Mutating a nanobody against an AraC family regulator

The target is an AraC family transcriptional regulator from Aeromonas: MQGYILKNLSKKISIDELAAFVDLNPSYATTLFRKEVGLSPVEFIVSKRIEYVKFLLVTTNKPILDIAMDAGFGSSSRFYDAFTAAVNLTPVAYRKKHSKHHM

The starting nanobody, numbered sequentially along its chain: QVQLAETGGGLVQPGGARTLSCAASESIELLYAVGWYRQAPGKPRELVAEILVTGKTNYGDSLKGRFTISRDNAANTVNLQMNNLAPEDTALYYCNAERVSLFSSEDYWGQGTQVTVSS

Computed backbone of the complex, before any changes:
């Protein structure tokens, strides 16, 4: 449901227009977004960063902090907090668990 | 473009208490993190406390238990309650906020408010 709502918003309005709407109506937009998506707009952005990090951890050999920076994290401590809270593993452990040995 | 304004500083006697307040120019619900840092003369700036959008709090190593950070969405402020203040807590206290977009983050800083604990 949450991905469907945002995909439809992307099809009809730009991300910049969505951000402007949230800026103009912050309490209403946050309440509506949380009700429809289950997360606040900020929490949703961070969750998408974490999904992108997970993808890069599995598909590349890039250093973990370079991956975090590519995903937009400005602080390593806040990155590790967010990743561990979402995944319940460290980034190193996640990469090790999901690496392929025979491919 | 997030403006942060600190209030609540001033002179306080040892053992006293004080609440610092940080007001933001946009809704704090749209900020990933809001926190307090301090800098004493001749020392590096250090984290005092921060609160993340999830409600998670982090404190500087020696400050937990005396200082409490909280969020007031109705007032659009993040507050630092400081108890049992000592001369070592004398510093310029800064509010910091992190605003996130999909692939970038920006940090914003207030001007700071002085807290002075008399000896």
């Amino acid at each position: 449901m949450q991905g469907y709502i945002l995909k439809n918003l992307s099809k009809k309005i730009s991300i910049d227009e969505l951000a402007a709407f949230v800026d103009l109506n912050p309490s209403y937009a946050t309440t509506l977004f949380r009700k429809e998506v289950g997360l606040s707009p900020v929490e949703f952005i961070v969750s998408k960063r974490i999904e992108y990090v997970k993808f890069l951890l599995v598909t590349t050999n890039k250093p973990i902090l370079d991956i975090a920076m590519d995903a937009g994290f400005g602080s390593s401590s806040r990155f590790y907090d967010a990743f561990t809270a979402a995944v319940n593993l460290t980034p190193v452990a996640y990469r090790k668990k999901h690496s392929k040995h025979h491919m | 473009q997030v403006q942060l304004a600190e209030t609540g500083g001033g002179l306080v006697q040892p053992g006293g208490a004080r609440t610092l307040s940080c007001a933001a120019s946009e809704s704090i619900e749209l900020l990933y993190a809001v926190g307090w840092y301090r800098q004493a003369p001749g020392k590096p700036r250090e984290l005092v406390a921060e609160i993340l959008v999830t409600g998670k709090t982090n404190y500087g190593d020696s400050l937990k238990g005396r200082f409490t950070i909280s969020r007031d969405n109705a007032a659009n402020t993040v507050n630092l309650q400081m108890n049992n203040l000592a001369p070592e807590d004398t510093a310029l206290y800064y509010c910091n906020a992190e605003r996130v977009s999909l692939f970038s983050s920006e940090d914003y800083w207030g001007q700071g408010t002085q807290v002075t604990v008399s000896s």

All structures and binding effects here are inferred by computation rather than observed.

Binder Tyr32, in CDR1, rests against the target's helical residues Val42, Val46 and Arg78. Does Y32N improve complementarity?

Prediction: No, binding is about unchanged. Asn32 keeps only the Val42 contact, so the tyrosine's wider reach apparently brings little net benefit. The starting design remains the running best.

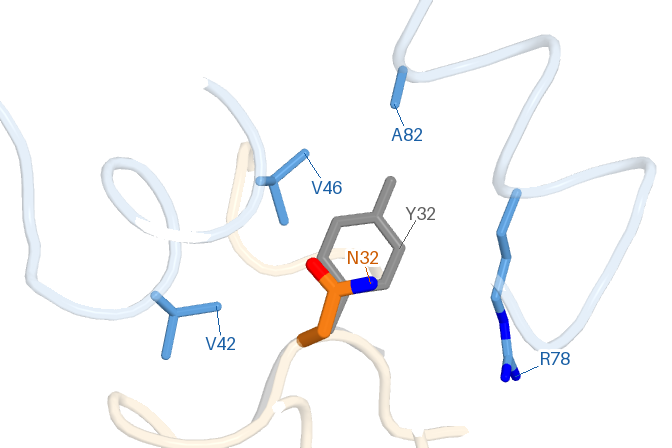
Y32N, with the old side chain gray, the new one orange, and target Val42, Val46, Arg78 and Ala82 blue. In every panel, a dashed line is a polar contact in that particular model; a bond that most other predictions lack is treated as absent in the text.

Binder Val100, in CDR3, lies against target Arg49. Should V100R go into affinity maturation?

Prediction: No; it seems to undermine binding severely. The mutant cannot be placed reliably on the target. A long, positive side chain probably crowds and repels Arg49.

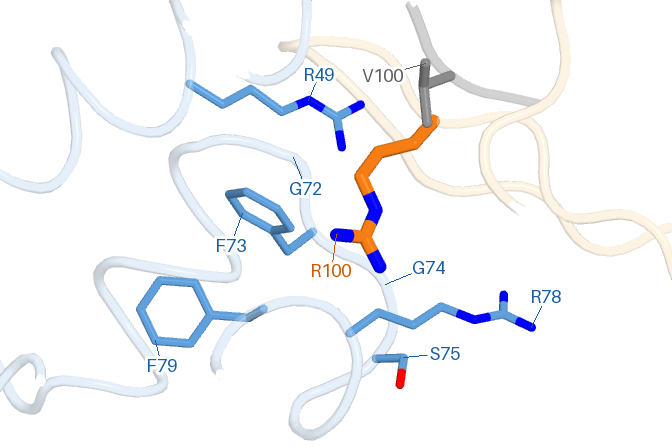
V100R overlaid on the earlier pose, near target Arg49 and Arg78.

Binder Ala33, in CDR1, touches target Arg78. If you tried A33E, what would you anticipate?

Prediction: Essentially no change. Glu33 keeps the contact and adds a salt bridge to Arg78, whose benefit may be offset by the cost of stripping water from the acid. Ala33 stays.

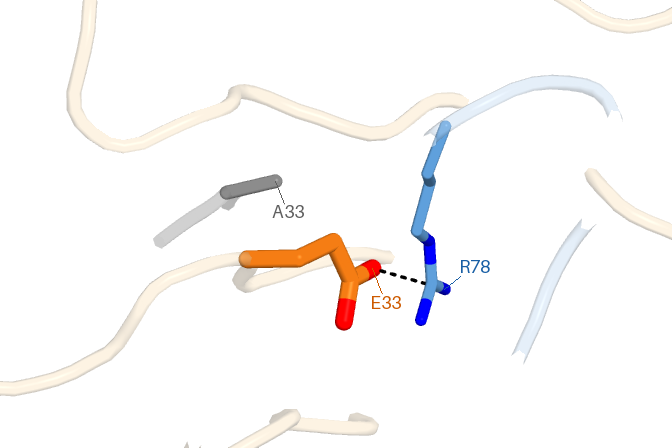
A33E beside target Arg78.

Binder Glu98, in CDR3, leans on target Arg78 and forms a salt bridge with it. Does binding drop in the E98M mutant?

Prediction: Yes, it drops, and no dependable binding arrangement emerges. Methionine offers length without charge, which suggests that the salt bridge matters.

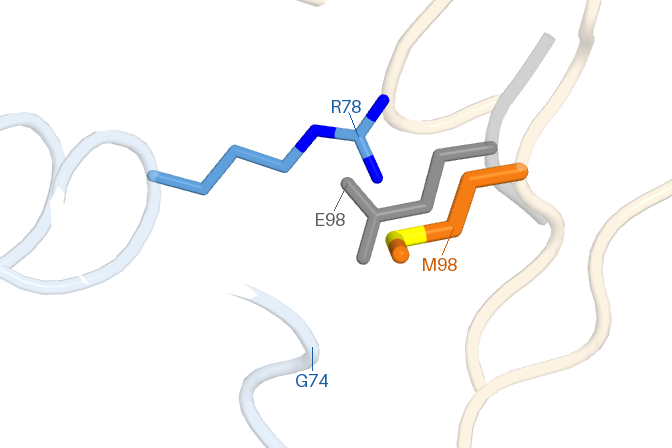
E98M with target Gly74 and Arg78.

Binder Arg99, next along CDR3, makes a salt bridge to target Asp23. Does binding rise after R99G?

Prediction: No, it stays flat. Gly99 has no lasting contact, and binder Ala33 loses touch with Arg78. The bridge to Asp23 appears dispensable, but the mutation is not kept.

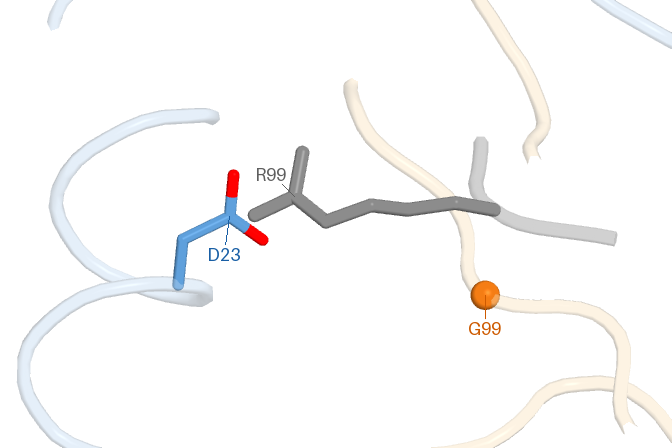
R99G with target Asp23.

Return to binder Tyr32, lying against target Val42, Val46 and Arg78. Which way does Y32F move binding?

Prediction: Upward: binding improves. Phe32 retains those neighbors and adds target Ala82. This largely greasy patch probably prefers a ring without a polar hydroxyl, whereas asparagine gave up the ring and stayed polar. The Y32F mutant becomes the running best.

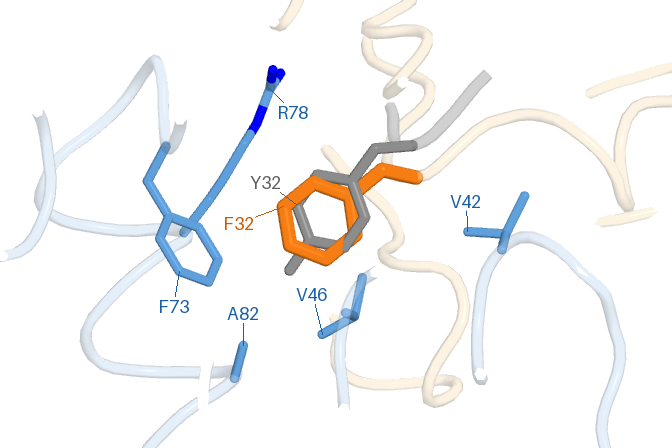
Y32F among target Val42, Val46, Phe73, Arg78 and Ala82.

Binder Ser105, in CDR3, hydrogen-bonds to target Arg49 and to the backbone of Gly72 in a target loop. Does S105T improve complementarity?

Prediction: No, binding worsens. Thr105 preserves those hydrogen bonds, so the contacts do not explain the decline. Ser105 stays.

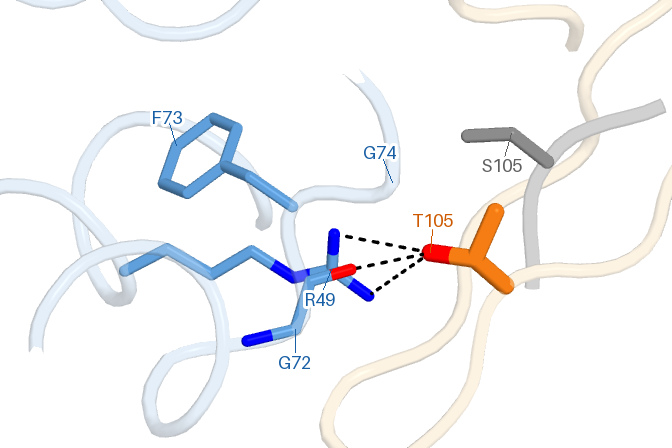
S105T beside target Arg49, Gly72, Phe73 and Gly74.

In the running best, binder Glu29 of CDR1 sits against target Thr30. Should E29V go into affinity maturation?

Prediction: No; it seems to undermine binding badly, leaving the nanobody's placement uncertain. A branched, nonpolar residue may suit this part of CDR1 poorly, though the Thr30 contact hardly accounts for so large an effect.

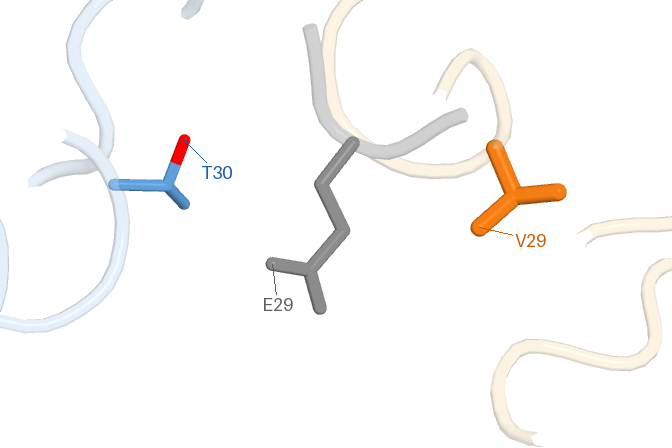
E29V overlaid on the earlier pose, near target Thr30.

Binder Glu98 still pairs with target Arg78. What would you anticipate from E98G?

Prediction: A steep decline, with no trustworthy bound structure. Glycine removes the charge, as methionine did, and may also loosen CDR3.

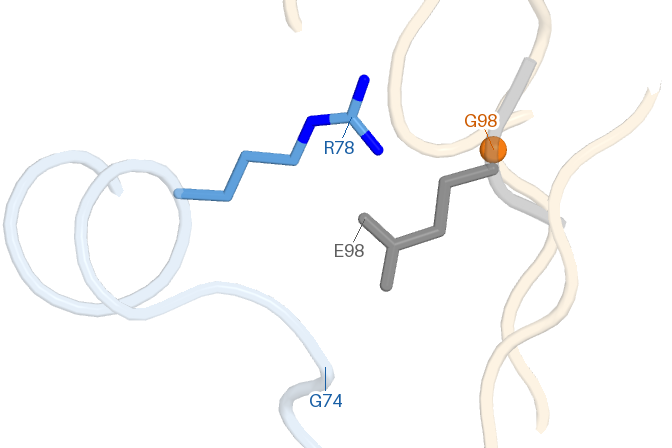
E98G with target Gly74 and Arg78.

Binder Asp107, in CDR3, only grazes target Arg78. Does binding drop in the D107Y mutant?

Prediction: No, it climbs. Tyr107 merely brushes target Gly74, Ser75 and Arg78. Elsewhere, binder Leu102 meets target Lys48, while binder Glu29 eases away from Thr30. Such light contacts leave the cause unclear, although CDR3 may be settling differently. D107Y joins Y32F in the running best.

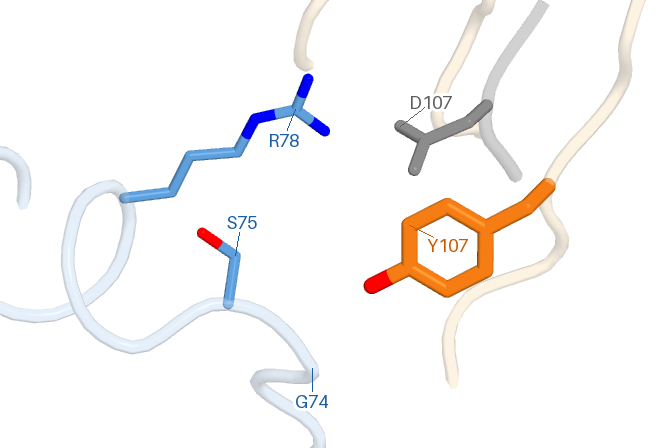
D107Y near target Gly74, Ser75 and Arg78.

With Tyr107 present, binder Ser105 still hydrogen-bonds to target Arg49 and the Gly72 backbone. Does binding rise after S105T in this setting?

Prediction: No, it stays flat. Thr105 keeps those bonds, nestles against target Gly74 and hydrogen-bonds to its backbone. However, binder Ala33 loses its contact with Arg78, and binder Lys56 and Glu50 ease away from target Asp81. Gains and losses may cancel. Threonine helps in neither setting, so Ser105 remains.

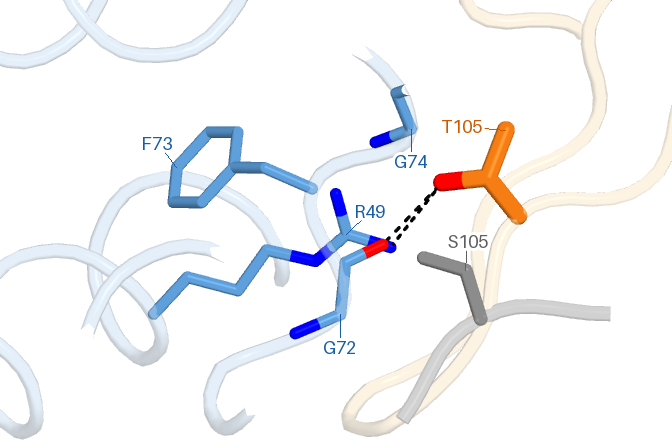
S105T in the Tyr107 background, beside target Arg49, Gly72, Phe73 and Gly74.

Binder Asn96, at the base of CDR3, scarcely reaches target Arg78. Which way does N96E move binding?

Prediction: Upward: binding improves. Glu96 forms a salt bridge with Arg78, probably because it is both longer and negatively charged. Binder Phe32 also picks up contact with target Phe73 and Ala82, while Leu102 leaves Lys48. Since A33E bridged to the same arginine without a gain, the acid's placement seems to matter. N96E enters the running best.

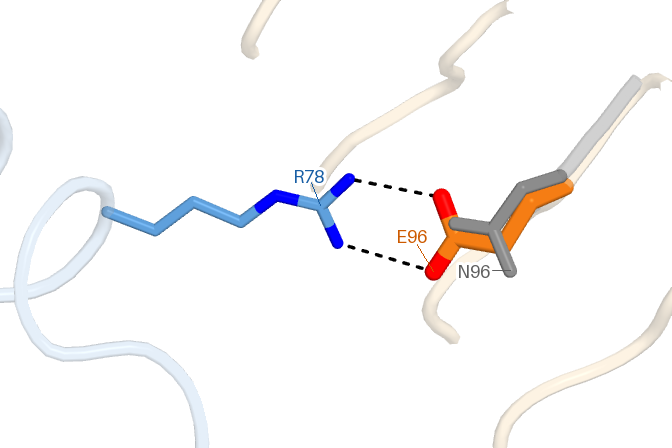
N96E beside target Arg78.

Binder Glu98 now shares target Arg78 with Glu96. Does E98K improve complementarity?

Prediction: No, binding worsens sharply, and the mutant finds no convincing position on the target. Lysine presumably turns attraction into repulsion. Every replacement tried here removes the negative charge, and every one fares worse.

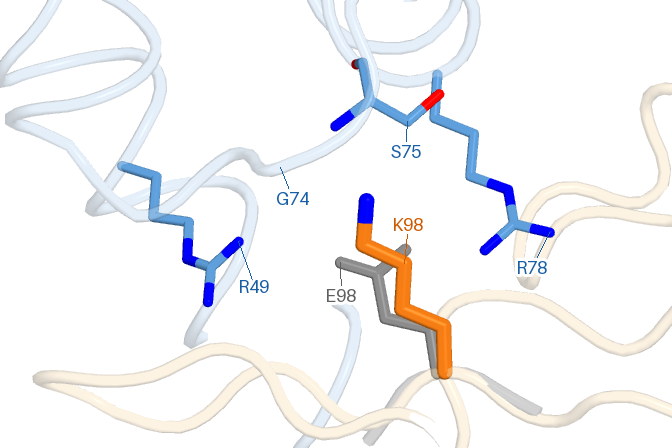
E98K overlaid on the earlier pose, near target Arg49, Gly74, Ser75 and Arg78.

Binder Glu29 now only skims target Thr30 and Val42. Should E29N go into affinity maturation?

Prediction: Optional; binding seems unaffected. Asn29 faintly touches Val42. Polarity may matter more here than charge, although valine was tried in an earlier background. Glu29 is retained.

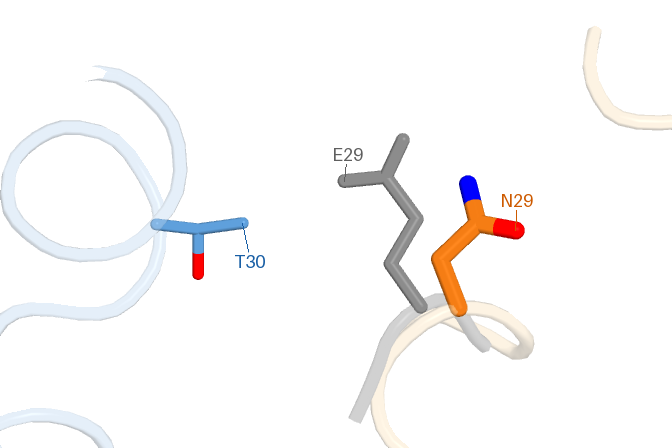
E29N near target Thr30.

Binder Leu31, in CDR1, makes glancing contact with target Val42. What would you anticipate from L31W?

Prediction: A decline. Trp31 engages Val42 no better, so the contacts offer no explanation. Its bulk may disturb CDR1 next to Phe32. Leu31 stays.

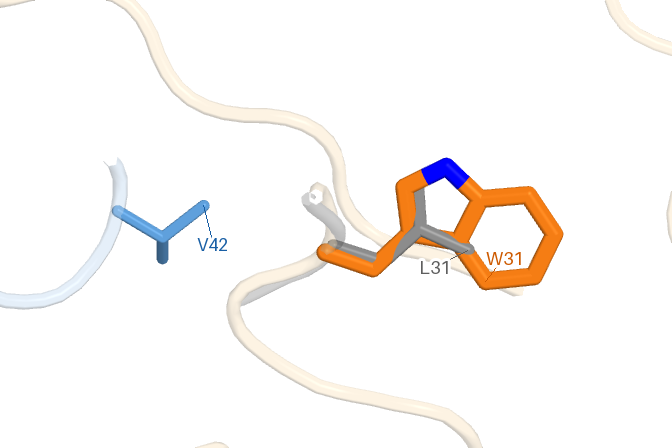
L31W near target Val42.

In the running best, binder Arg99 has only slight contact with target Ala19. Does binding drop in the R99K mutant?

Prediction: No, it holds steady. Lys99 just brushes target Asp23. As with glycine, the result suggests that this side chain contributes little, and Arg99 stays.

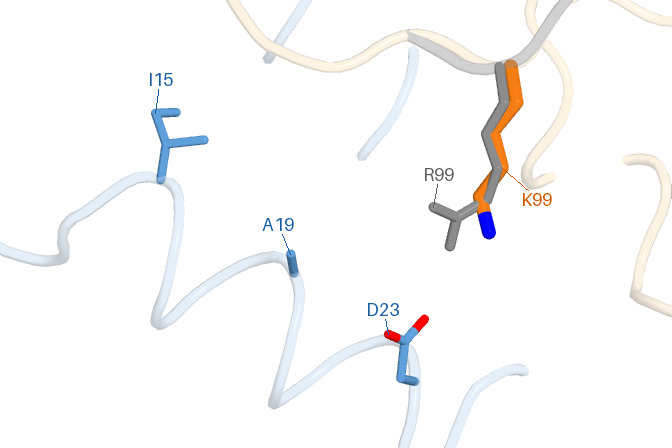
R99K near target Ile15, Ala19 and Asp23.

The best design overall carries Y32F, N96E and D107Y. It is predicted to bind far better than the starting nanobody, with moderate confidence in the modelled interface.

Its sequence is: QVQLAETGGGLVQPGGARTLSCAASESIELLFAVGWYRQAPGKPRELVAEILVTGKTNYGDSLKGRFTISRDNAANTVNLQMNNLAPEDTALYYCEAERVSLFSSEYYWGQGTQVTVSS

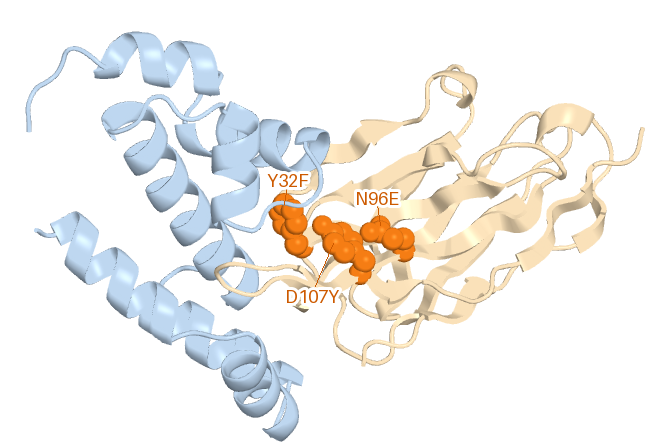
The final complex, with the target pale blue, the binder pale orange, and the side chains that differ from the start as orange spheres.

So what does this target want? The predictions favor well-placed acids around its Arg78: binder Glu98 above all, joined by Glu96, with Glu50 also forming a salt bridge. They favor a nonpolar ring at binder position 32, against target Val42, Val46, Phe73, Arg78 and Ala82. They also prefer tyrosine to aspartate at 107, for less clear reasons.

At target Arg49, the models favor compact Val100, alongside hydrogen bonds from the backbone of binder Ser101, Leu102 and Ser104, and from Ser105. Binder Phe103 covers target Tyr52 and Ala71, while binder Lys56 and Asn58 engage target Asp81, though these residues were never varied.

The predictions argue against positive charge at binder positions 98 and 100, any loss of the acid at 98, valine at 29 and tryptophan at 31. Threonine at 105 offers no advantage, and position 99 appears tolerant. An added salt bridge or hydrogen bond does not by itself ensure better predicted binding.